Sequential mutation of a nanobody against a HicB-like antitoxin

The target is the HicB-like antitoxin of toxin-antitoxin system domain-containing protein from Bacteria, and the binder is a nanobody. Residues are numbered sequentially along each chain shown.

Target sequence: MGKTRAYKVIFEPAEEGGYTVYVPSLPGCISEGDTYEEALANVKEAIKGWIEVSEQFGDEIPQSDVIVDVVEISLSDEQTA

Starting nanobody, the first running best: QVQLQESGGGLEQAGDSLRLSCAASGLTLSTNAMGWFRQAPGKEREFVAYIARRSSLTYYTNSVKGRFTISRDNAKNTVYLQMNSLKPEDTAVYYCARMGKSGNVYFDGNYDYWGQGTQVTVSS

The two are predicted to dock like this:
């Protein structure tokens, strides 16, 4: 049974199509792809490479990830205040 | 012939601004993310700035955040580094590089084409 680590990733859709993907907990870990599926596969490889480089140079790998939440706000007419 | 050529380096005083250009021939820059690195005398080459291929996502080393801006003009096949509020510590040869492999943008091993460099010298 293999070892699995999970990381939250952020997909940014591009106007011309495709995605840029970055990993908030791994600074500078960025990937891209022409489709969602390609970008996902590429970011998995980017994470592996990021970890390998960090271990090669003795850098500490973060043990915790970010929390993503959704916040609702009201954008009211200022004239009524 | 595939070539990246930096230009715009020079001798500046602290607090001045300078814009570096990186023009490509034989390759298209819009298909790849791009970076700037620098190497001061006696030091290892270090990451300065990154710009994504598809978005406005940029990254900067902490010492240049707020002072340097990377940008690209795909119609001119050119990447720029605007350097404001220059400090003597910014003195280095600046290299433009094309990212070849996804991964850590700070790692120069992920970049497959490099320019020859342009010297920036900042005196106090």
């Amino acid at each position: 049974m293999g070892k699995t680590r999970a990381y939250k990733v952020i997909f940014e859709p591009a106007e011309e199509g495709g995605y840029t993907v970055y990993v908030p907990s791994l600074p500078g870990c960025i990937s891209e792809g022409d489709t969602y599926e390609e970008a996902l596969a590429n970011v998995k490889e980017a994470i592996k490479g990021w970890i390998e480089v960090s271990e090669q140079f003795g850098d500490e790998i973060p043990q915790s990830d970010v929390i993503v939440d959704v916040v609702e706000i009201s954008l009211s007419d200022e004239q009524t205040a | 012939q595939v070539q990246l050529q930096e230009s715009g380096g020079g001798l500046e005083q602290a607090g001045d601004s300078l814009r570096l250009s990186c023009a490509a021939s034989g390759l298209t820059l819009s298909t790849n993310a791009m970076g700037w690195f620098r190497q001061a005398p006696g030091k290892e080459r270090e990451f300065v700035a990154y710009i994504a291929r598809r978005s406005s996502l940029t990254y900067y080393t902490n010492s240049v955040k707020g002072r340097f801006t990377i940008s690209r003009d795909n119609a001119k096949n050119t990447v720029y580094l605007q350097m404001n509020s220059l400090k003597p510590e910014d003195t280095a040869v600046y290299y433009c590089a094309r990212m070849g492999k996804s991964g850590n943008v700070y790692f120069d091993g992920n970049y497959d084409y490099w320019g020859q460099g342009t010297q920036v010298t900042v005196s106090s």

All structures and effects below are computed, not measured: a model's judgement of the interface, rather than an assay, decides how each mutant is labelled.

The first mutant carries R53G and L57I, both in CDR2, and due to these mutations the interaction is predicted to be reinforced. R53 lies against target E32 and forms a salt bridge with target D34; G53 keeps only a backbone hydrogen bond to E32. I57 retains the contacts of L57 with target Y22 and I30 and adds E12. The neighbouring R54 also gains contact with E32. The smaller residue at 53 may let the loop sit closer to this strand, but the two mutations are not separated. The mutant becomes the running best.

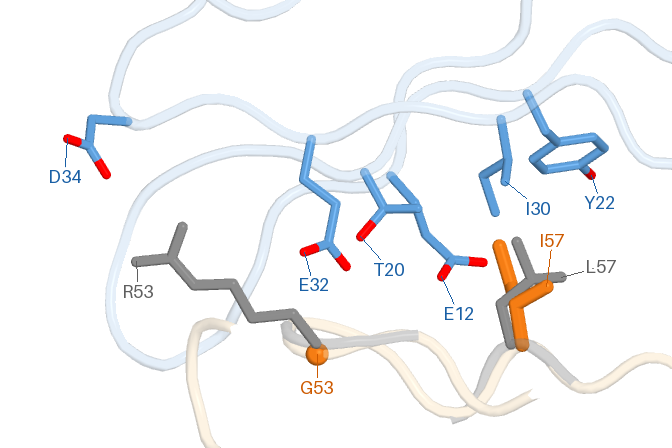
Close-up of L57I and R53G with target residues E12, T20, Y22, I30, E32 and D34; the old side chains are gray, the new ones orange and the target blue. These views use one predicted model apiece and draw its polar contacts as dashes; the text counts only contacts that most of the models share.

The next mutations are V105L and Y106L in CDR3. Their effect on the binder's predicted hold on the target: much looser. In the running best, V105 pairs backbone to backbone with target G28 and rests against it, while Y106 covers P27 and G28. The mutant has no reliably predicted placement, so its contacts cannot be read. The bulkier L105 may fit poorly in this close pairing. The running best stands.

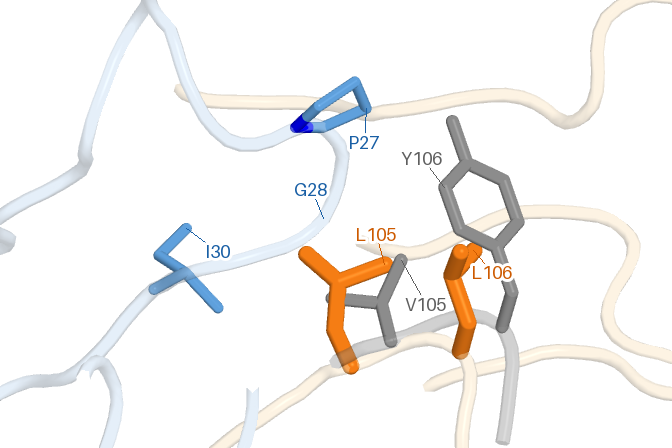
Close-up of V105L and Y106L with target residues P27, G28 and I30.

Y59Q in CDR2 and N104E in CDR3 come next, and their predicted consequence for complex formation is a large loss. Y59 sits on target G28, and N104 on the helix residue W50. Once more the model cannot place the mutant dependably, so no new contacts can be described. Q59 gives up an aromatic ring and E104 brings a charge to an aromatic neighbour; either could contribute. The running best is retained.

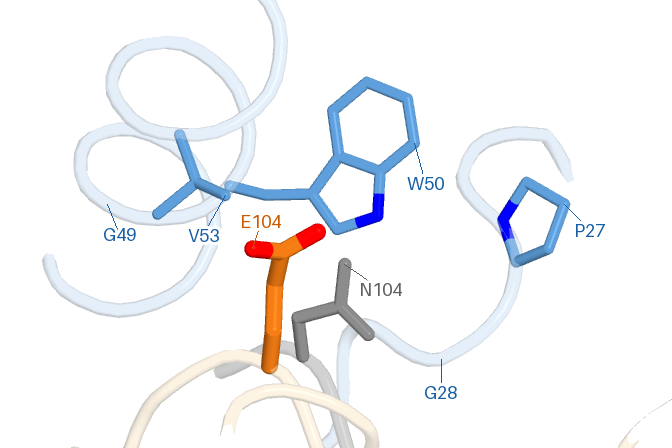
Close-up of N104E with target residues P27, G28, G49, W50 and V53.

The R54K, Y59F variant shows poorer predicted binding. R54 contacts A14, E32 and D34 of the target, with a salt bridge to D34 and a side-chain hydrogen bond to the backbone of G33. K54 keeps the salt bridge but loses the bond to G33. F59 still covers G28 and adds I30. Lysine has fewer hydrogen-bonding groups than arginine, which may explain part of the loss. The mutant is not carried forward.

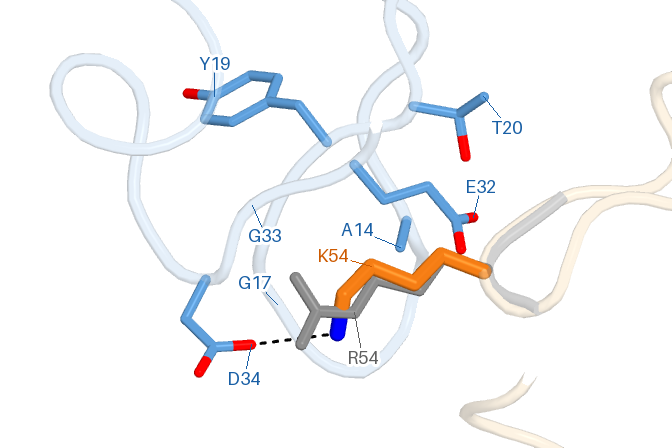
Close-up of R54K with target residues A14, G17, Y19, T20, E32, G33 and D34.

Due to I57L and N104F, the interaction is predicted to be undermined. L57 holds Y22 and I30 but gives up E12, while F104 keeps W50 and reaches V53 on the same target helix. Elsewhere, R54 loses its hydrogen bond to the backbone of G33 and its contact with D34, and Y106 leaves G28. The added aromatic contact evidently does not offset the rest, though the pair leaves the cause open. The running best is unchanged.

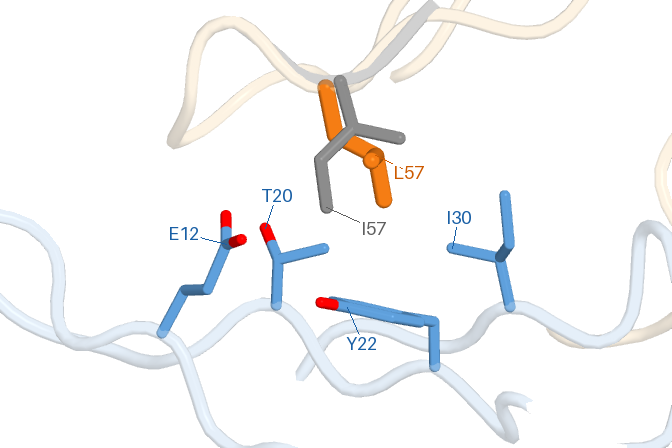
Close-up of I57L with target residues E12, T20, Y22 and I30.

S102Y and Y106E, both in CDR3, are introduced together. Their effect on the binder's predicted hold on the target: tighter. S102 touches only target S31; Y102 keeps that contact, extends to N42 and A46 on the helix and hydrogen-bonds to N42. Y106 covers P27 and G28, whereas E106 has no lasting contact with the target. The larger, polar-tipped Y102 plausibly supplies the gain, but no mutant isolates it. Both mutations enter the running best.

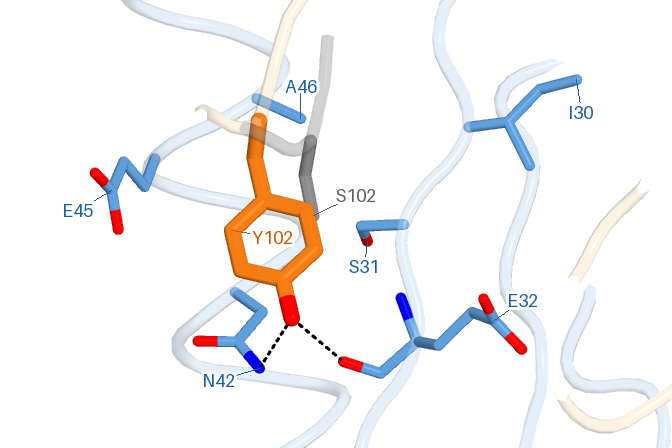
Close-up of S102Y with target residues I30, S31, E32, N42, E45 and A46.

For Y50D and A52L in CDR2, the predicted consequence for complex formation with the target is a large loss. In the running best, Y50 lies against I30, and A52 comes only lightly near T20 and E32. The mutant's placement is too uncertain for its contacts to be interpreted. An acidic D50 beside hydrophobic I30, close to E32, is an unfavourable exchange on simple chemical grounds, although A52L may also matter. The running best remains in use.

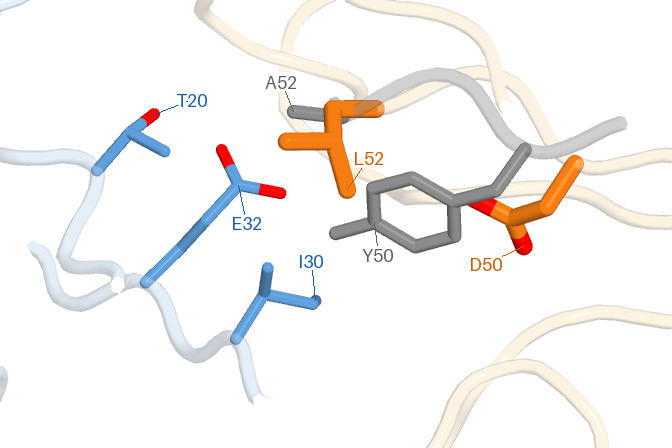
Close-up of A52L and Y50D with target residues T20, I30 and E32.

The G53R, I57L, Y102E variant shows better predicted binding. R53 returns with a salt bridge to E32 while keeping the backbone hydrogen bond there. L57 rests on T20 and I30. E102 exchanges the hydrogen bond with N42 for one with S31 and stays against N42, E45 and A46. R54 now reaches E16 and hydrogen-bonds through its side chain to the backbone of G17. The opposite charges of R53 and E32 offer a likely contribution, but E102 lies near the like-charged E45, so charge alone does not explain the result. All three mutations are carried forward.

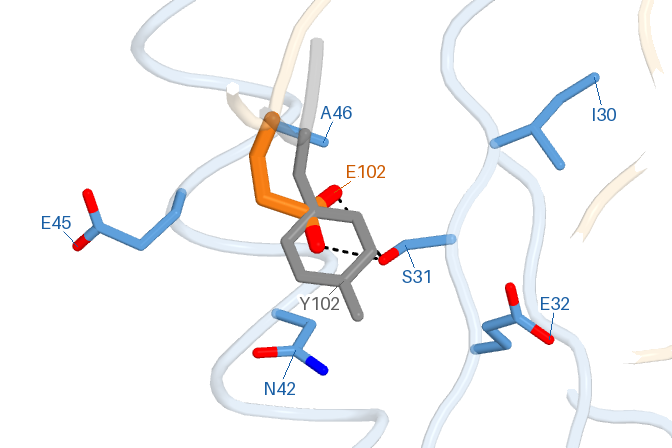
Close-up of Y102E with target residues I30, S31, E32, N42, E45 and A46.

Due to Y50L and G103S, the interaction is predicted to be severely undermined. Y50 has only slight contact with I30 and E32 in this running best. G103 lies close to G28, C29 and I30 and to the helix residues A46, G49 and W50, without a substantial contact of its own. No dependable pose is available for the mutant. Even a small added side chain at 103 may be hard to accommodate there. The running best is kept.

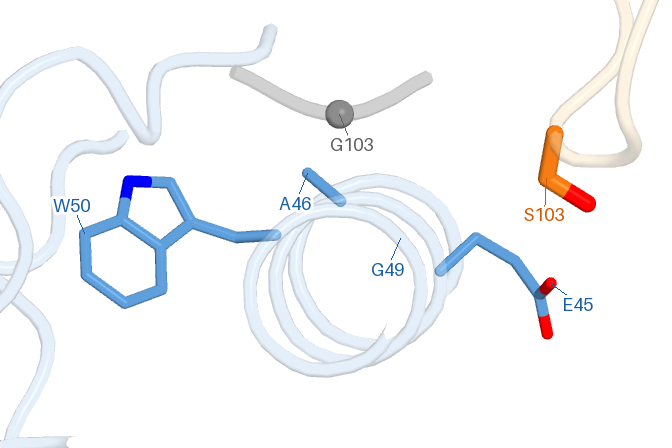
Close-up of G103S, laid onto the earlier design's pose, with target residues E45, A46, G49 and W50.

The next mutations are E102Y and G103L, adjacent in CDR3. Their effect on the binder's predicted hold on the target: much looser. E102 hydrogen-bonds to S31 and lies along N42, E45 and A46; G103 occupies the narrow space described above. The mutant again lacks a trustworthy placement. The bulk of L103 is a reasonable suspect, but the loss cannot be assigned to it alone. The mutant is set aside.

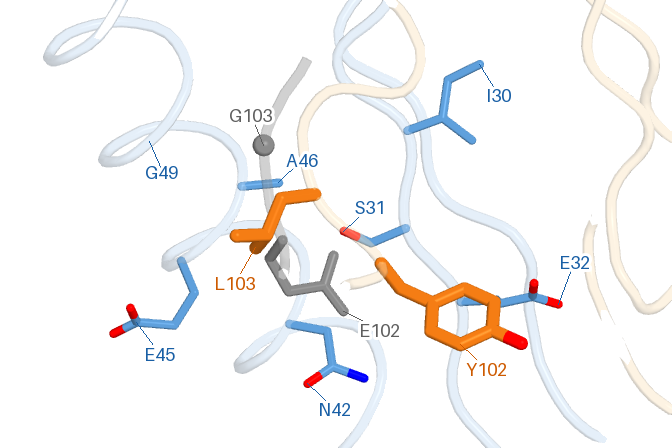
Close-up of E102Y and G103L with target residues I30, S31, E32, N42, E45, A46 and G49.

R53L, V105I and F107L are combined, and their predicted consequence for complex formation is a large loss. L53 keeps the backbone hydrogen bond and packing at E32 but loses the salt bridge. I105 preserves every listed contact of V105, while L107 stays on V53 and abandons F57. S56 also loses its hydrogen bonds to E16, and Y59 its bond to the backbone of G28. The missing positive charge at 53 may contribute. The running best is not replaced.

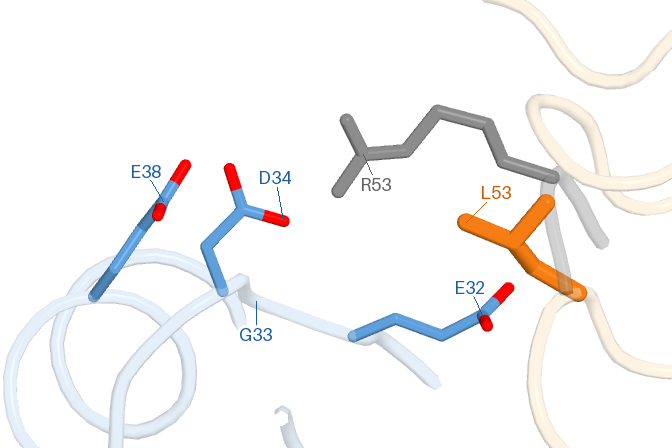
Close-up of R53L with target residues E32, G33, D34 and E38.

The R54W, S55G, G103Y variant shows much poorer predicted binding. R54 forms salt bridges with E32 and D34, and its side chain bonds to the backbones of G17 and G33. W54 replaces this with packing on A14, E16, G18, Y19 and G33. G55 loses the backbone hydrogen bond to E16, and Y103 presses on A46 and G49. Tryptophan cannot supply arginine's charge, a plausible but not isolated cause. The running best stands.

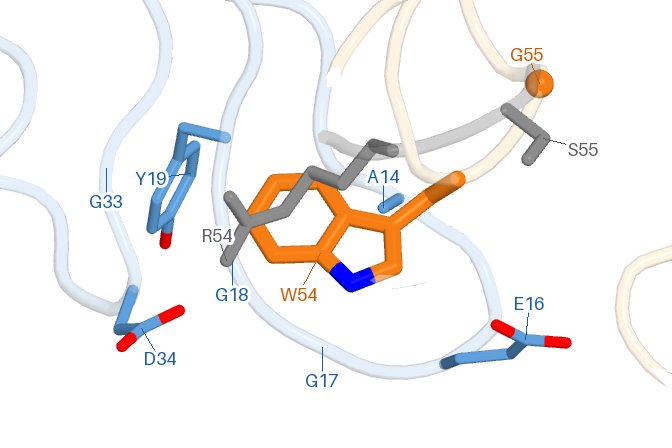
Close-up of R54W and S55G with target residues A14, E16, G17, G18, Y19, G33 and D34.

Due to R54T and Y59R, the interaction is predicted to be undermined. T54 holds E32 through backbone and side-chain hydrogen bonds but loses both salt bridges and the contact with E16. R59 still lies on G28 and I30 but no longer bonds to the backbone of G28. S56 also releases E16. Threonine is shorter and uncharged, which may account for some of the loss. Neither mutation is retained.

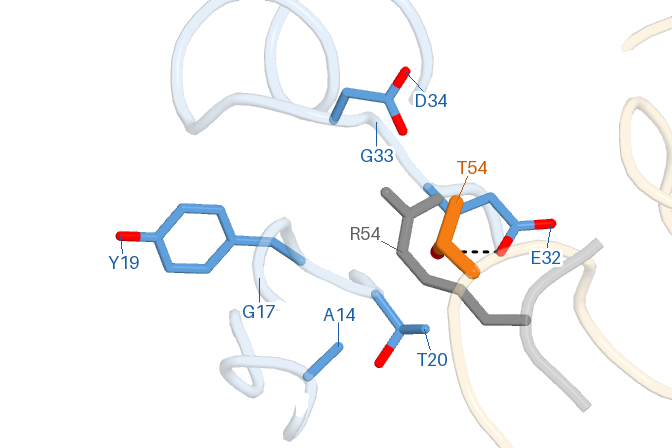
Close-up of R54T with target residues A14, G17, Y19, T20, E32, G33 and D34.

A52Y and E106S follow. Their effect on the binder's predicted hold on the target: much looser. Y52 gains contact with T20, I30 and E32, where A52 merely approaches E32. E106 is only marginally near G28, and S106 has no lasting contact. Meanwhile R54 leaves E16, and S55 and S56 lose their backbone hydrogen bonds to it. The large Y52 may displace this part of CDR2, so its new contacts come at a cost. The running best is unchanged.

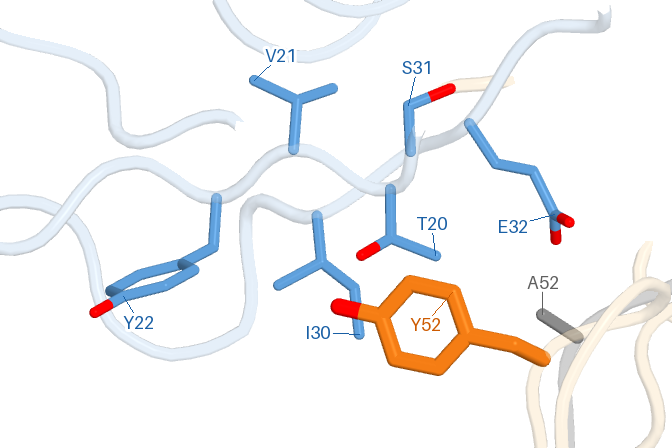
Close-up of A52Y with target residues T20, V21, Y22, I30, S31 and E32.

For R54Y, Y59F and E106D, the predicted consequence for complex formation with the target is a large loss. Y54 packs on A14, E16 and G18 and hydrogen-bonds to D34, but has no salt bridge. F59 adds P27 to its contacts yet loses the bond to the backbone of G28, as expected without a hydroxyl group. D106 has no lasting contact, and S55 and S56 release E16. The contributions cannot be separated, and the running best is kept.

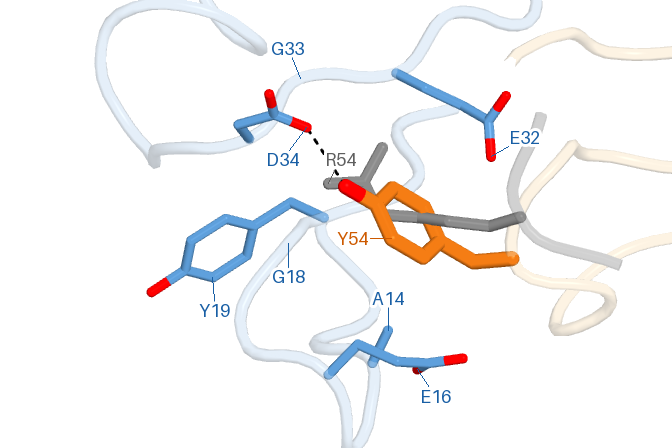
Close-up of R54Y with target residues A14, E16, G18, Y19, E32, G33 and D34.

The R53Y, R54I, F107L variant shows essentially unchanged predicted binding. Y53 keeps the backbone hydrogen bond and packing at E32 without the salt bridge. I54 gives up arginine's charged contacts but packs on G18, Y19, E32 and G33. L107 keeps V53 and loses F57, while S55 shifts its hydrogen bonding from E16 to T20. Hydrophobic packing may compensate here for lost charge pairing. With no improvement, the running best stays as it is.

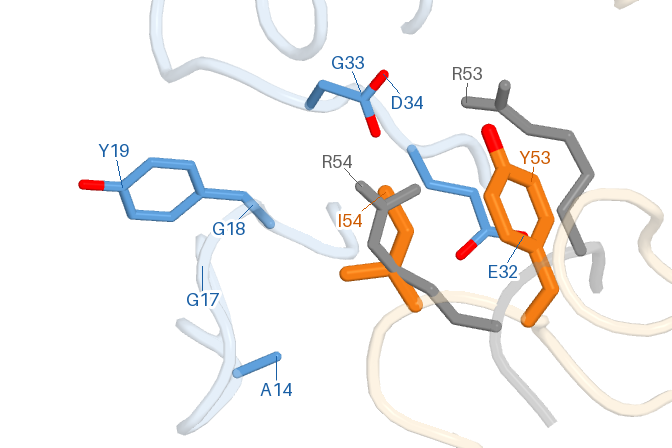
Close-up of R54I and R53Y with target residues A14, G17, G18, Y19, E32, G33 and D34.

Due to S55T, E102S and N104F, the interaction is predicted to be severely undermined. T55 trades its bond with E16 for hydrogen bonds to E12 and T20. S102 retreats to S31, losing N42, E45 and A46, and F104 adds V53 to G28 and W50. S56 and Y59 also lose hydrogen bonds. The short S102 gives up the helix, a plausible part of the loss. The mutant is not adopted.

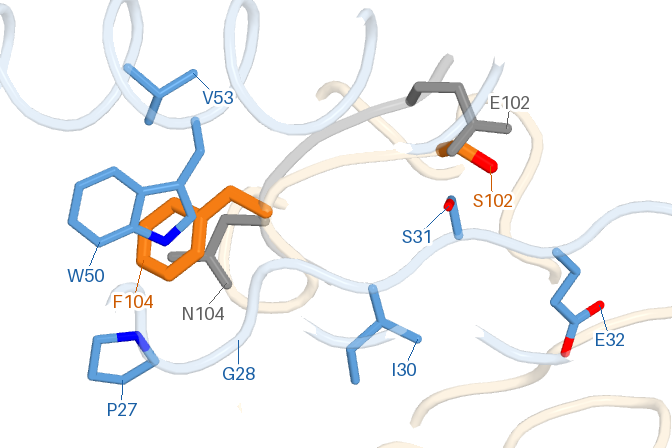
Close-up of E102S and N104F with target residues P27, G28, I30, S31, E32, W50 and V53.

R54N and S56Y are tried next. Their effect on the binder's predicted hold on the target: much looser. N54 contacts A14 and E32 and hydrogen-bonds to T20, but both salt bridges vanish. S56 bonds to E16 through backbone and side chain; Y56 loses both bonds and only grazes E15. The uncharged N54 and the bulky Y56 each remove polar contacts, so either may be responsible. The running best remains.

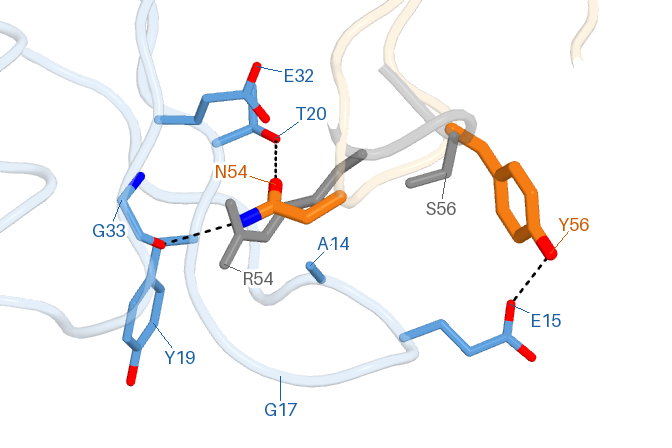
Close-up of R54N and S56Y with target residues A14, E15, G17, Y19, T20, E32 and G33.

For R53D and E102K, the predicted consequence for complex formation is a large loss. D53 places a negative charge near the negative E32, where R53 forms a salt bridge. K102 stays against N42, E45 and A46 but loses the hydrogen bond to S31. R54 also loses its backbone bond and salt bridge to E32. Repulsion at 53 is the simplest inference, though E102K is not tested alone. The running best is retained.

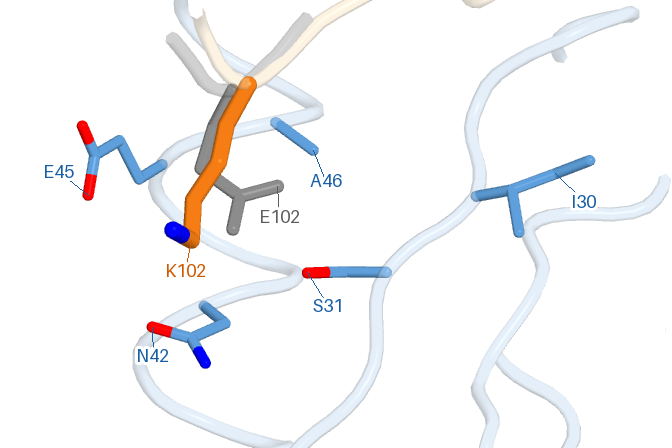
Close-up of E102K with target residues I30, S31, N42, E45 and A46.

The overall best is therefore the mutant that introduced G53R, I57L and Y102E. Its predicted binding is far better than that of the starting nanobody, with moderate confidence in the interface. Because R53 and L57 have returned to their original identities, it differs from the start only by S102E and Y106E.

Final nanobody: QVQLQESGGGLEQAGDSLRLSCAASGLTLSTNAMGWFRQAPGKEREFVAYIARRSSLTYYTNSVKGRFTISRDNAKNTVYLQMNSLKPEDTAVYYCARMGKEGNVEFDGNYDYWGQGTQVTVSS

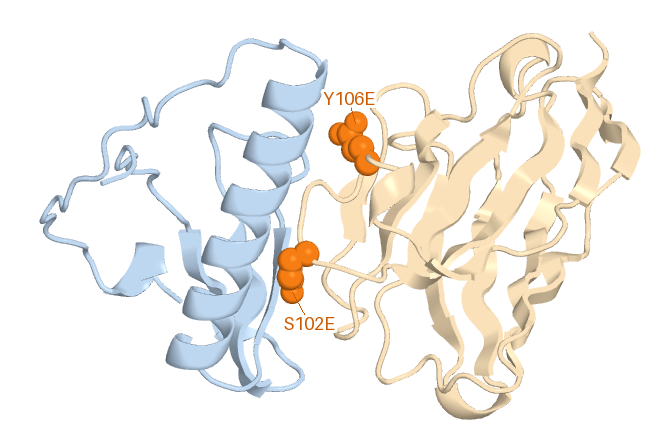
The whole final complex, with the target pale blue, the binder pale orange and the side chains that differ from the start shown as orange spheres.

Taken together, the predictions favor a CDR2 that meets the target's acidic E32 and D34 with arginine at binder positions 53 and 54. This is a preference, not a strict rule: G53 once accompanies a gain, and Y53 with I54 holds level, whereas D53 appears in a large loss. At 54, K, W, T, Y and N all accompany losses. Serines at 55 and 56 suit the polar contacts with E16, and no replacement tried there helps. A medium hydrophobic residue, L or I, serves at 57, and tyrosine is favored at 59, beside G28 and I30.

In CDR3, the predictions favor a side chain at 102 that reaches the helix around N42 and A46. Both Y and E occur in improved mutants, so reach seems to matter more than one particular charge. Glycine at 103 is best left alone, since S, L and Y all accompany large losses. N104 beside W50 and V105 beside G28 are also best kept, while F107 covers V53 and F57 but may tolerate leucine. E106 is favored despite its scant contact, which the interface does not explain. The main things to avoid are bulk at 52 and 103, acid at 50 and 53, and new contacts bought by giving up the polar network around E16, G17 and E32. Most mutations were tested in company, so these remain predicted tendencies rather than isolated effects.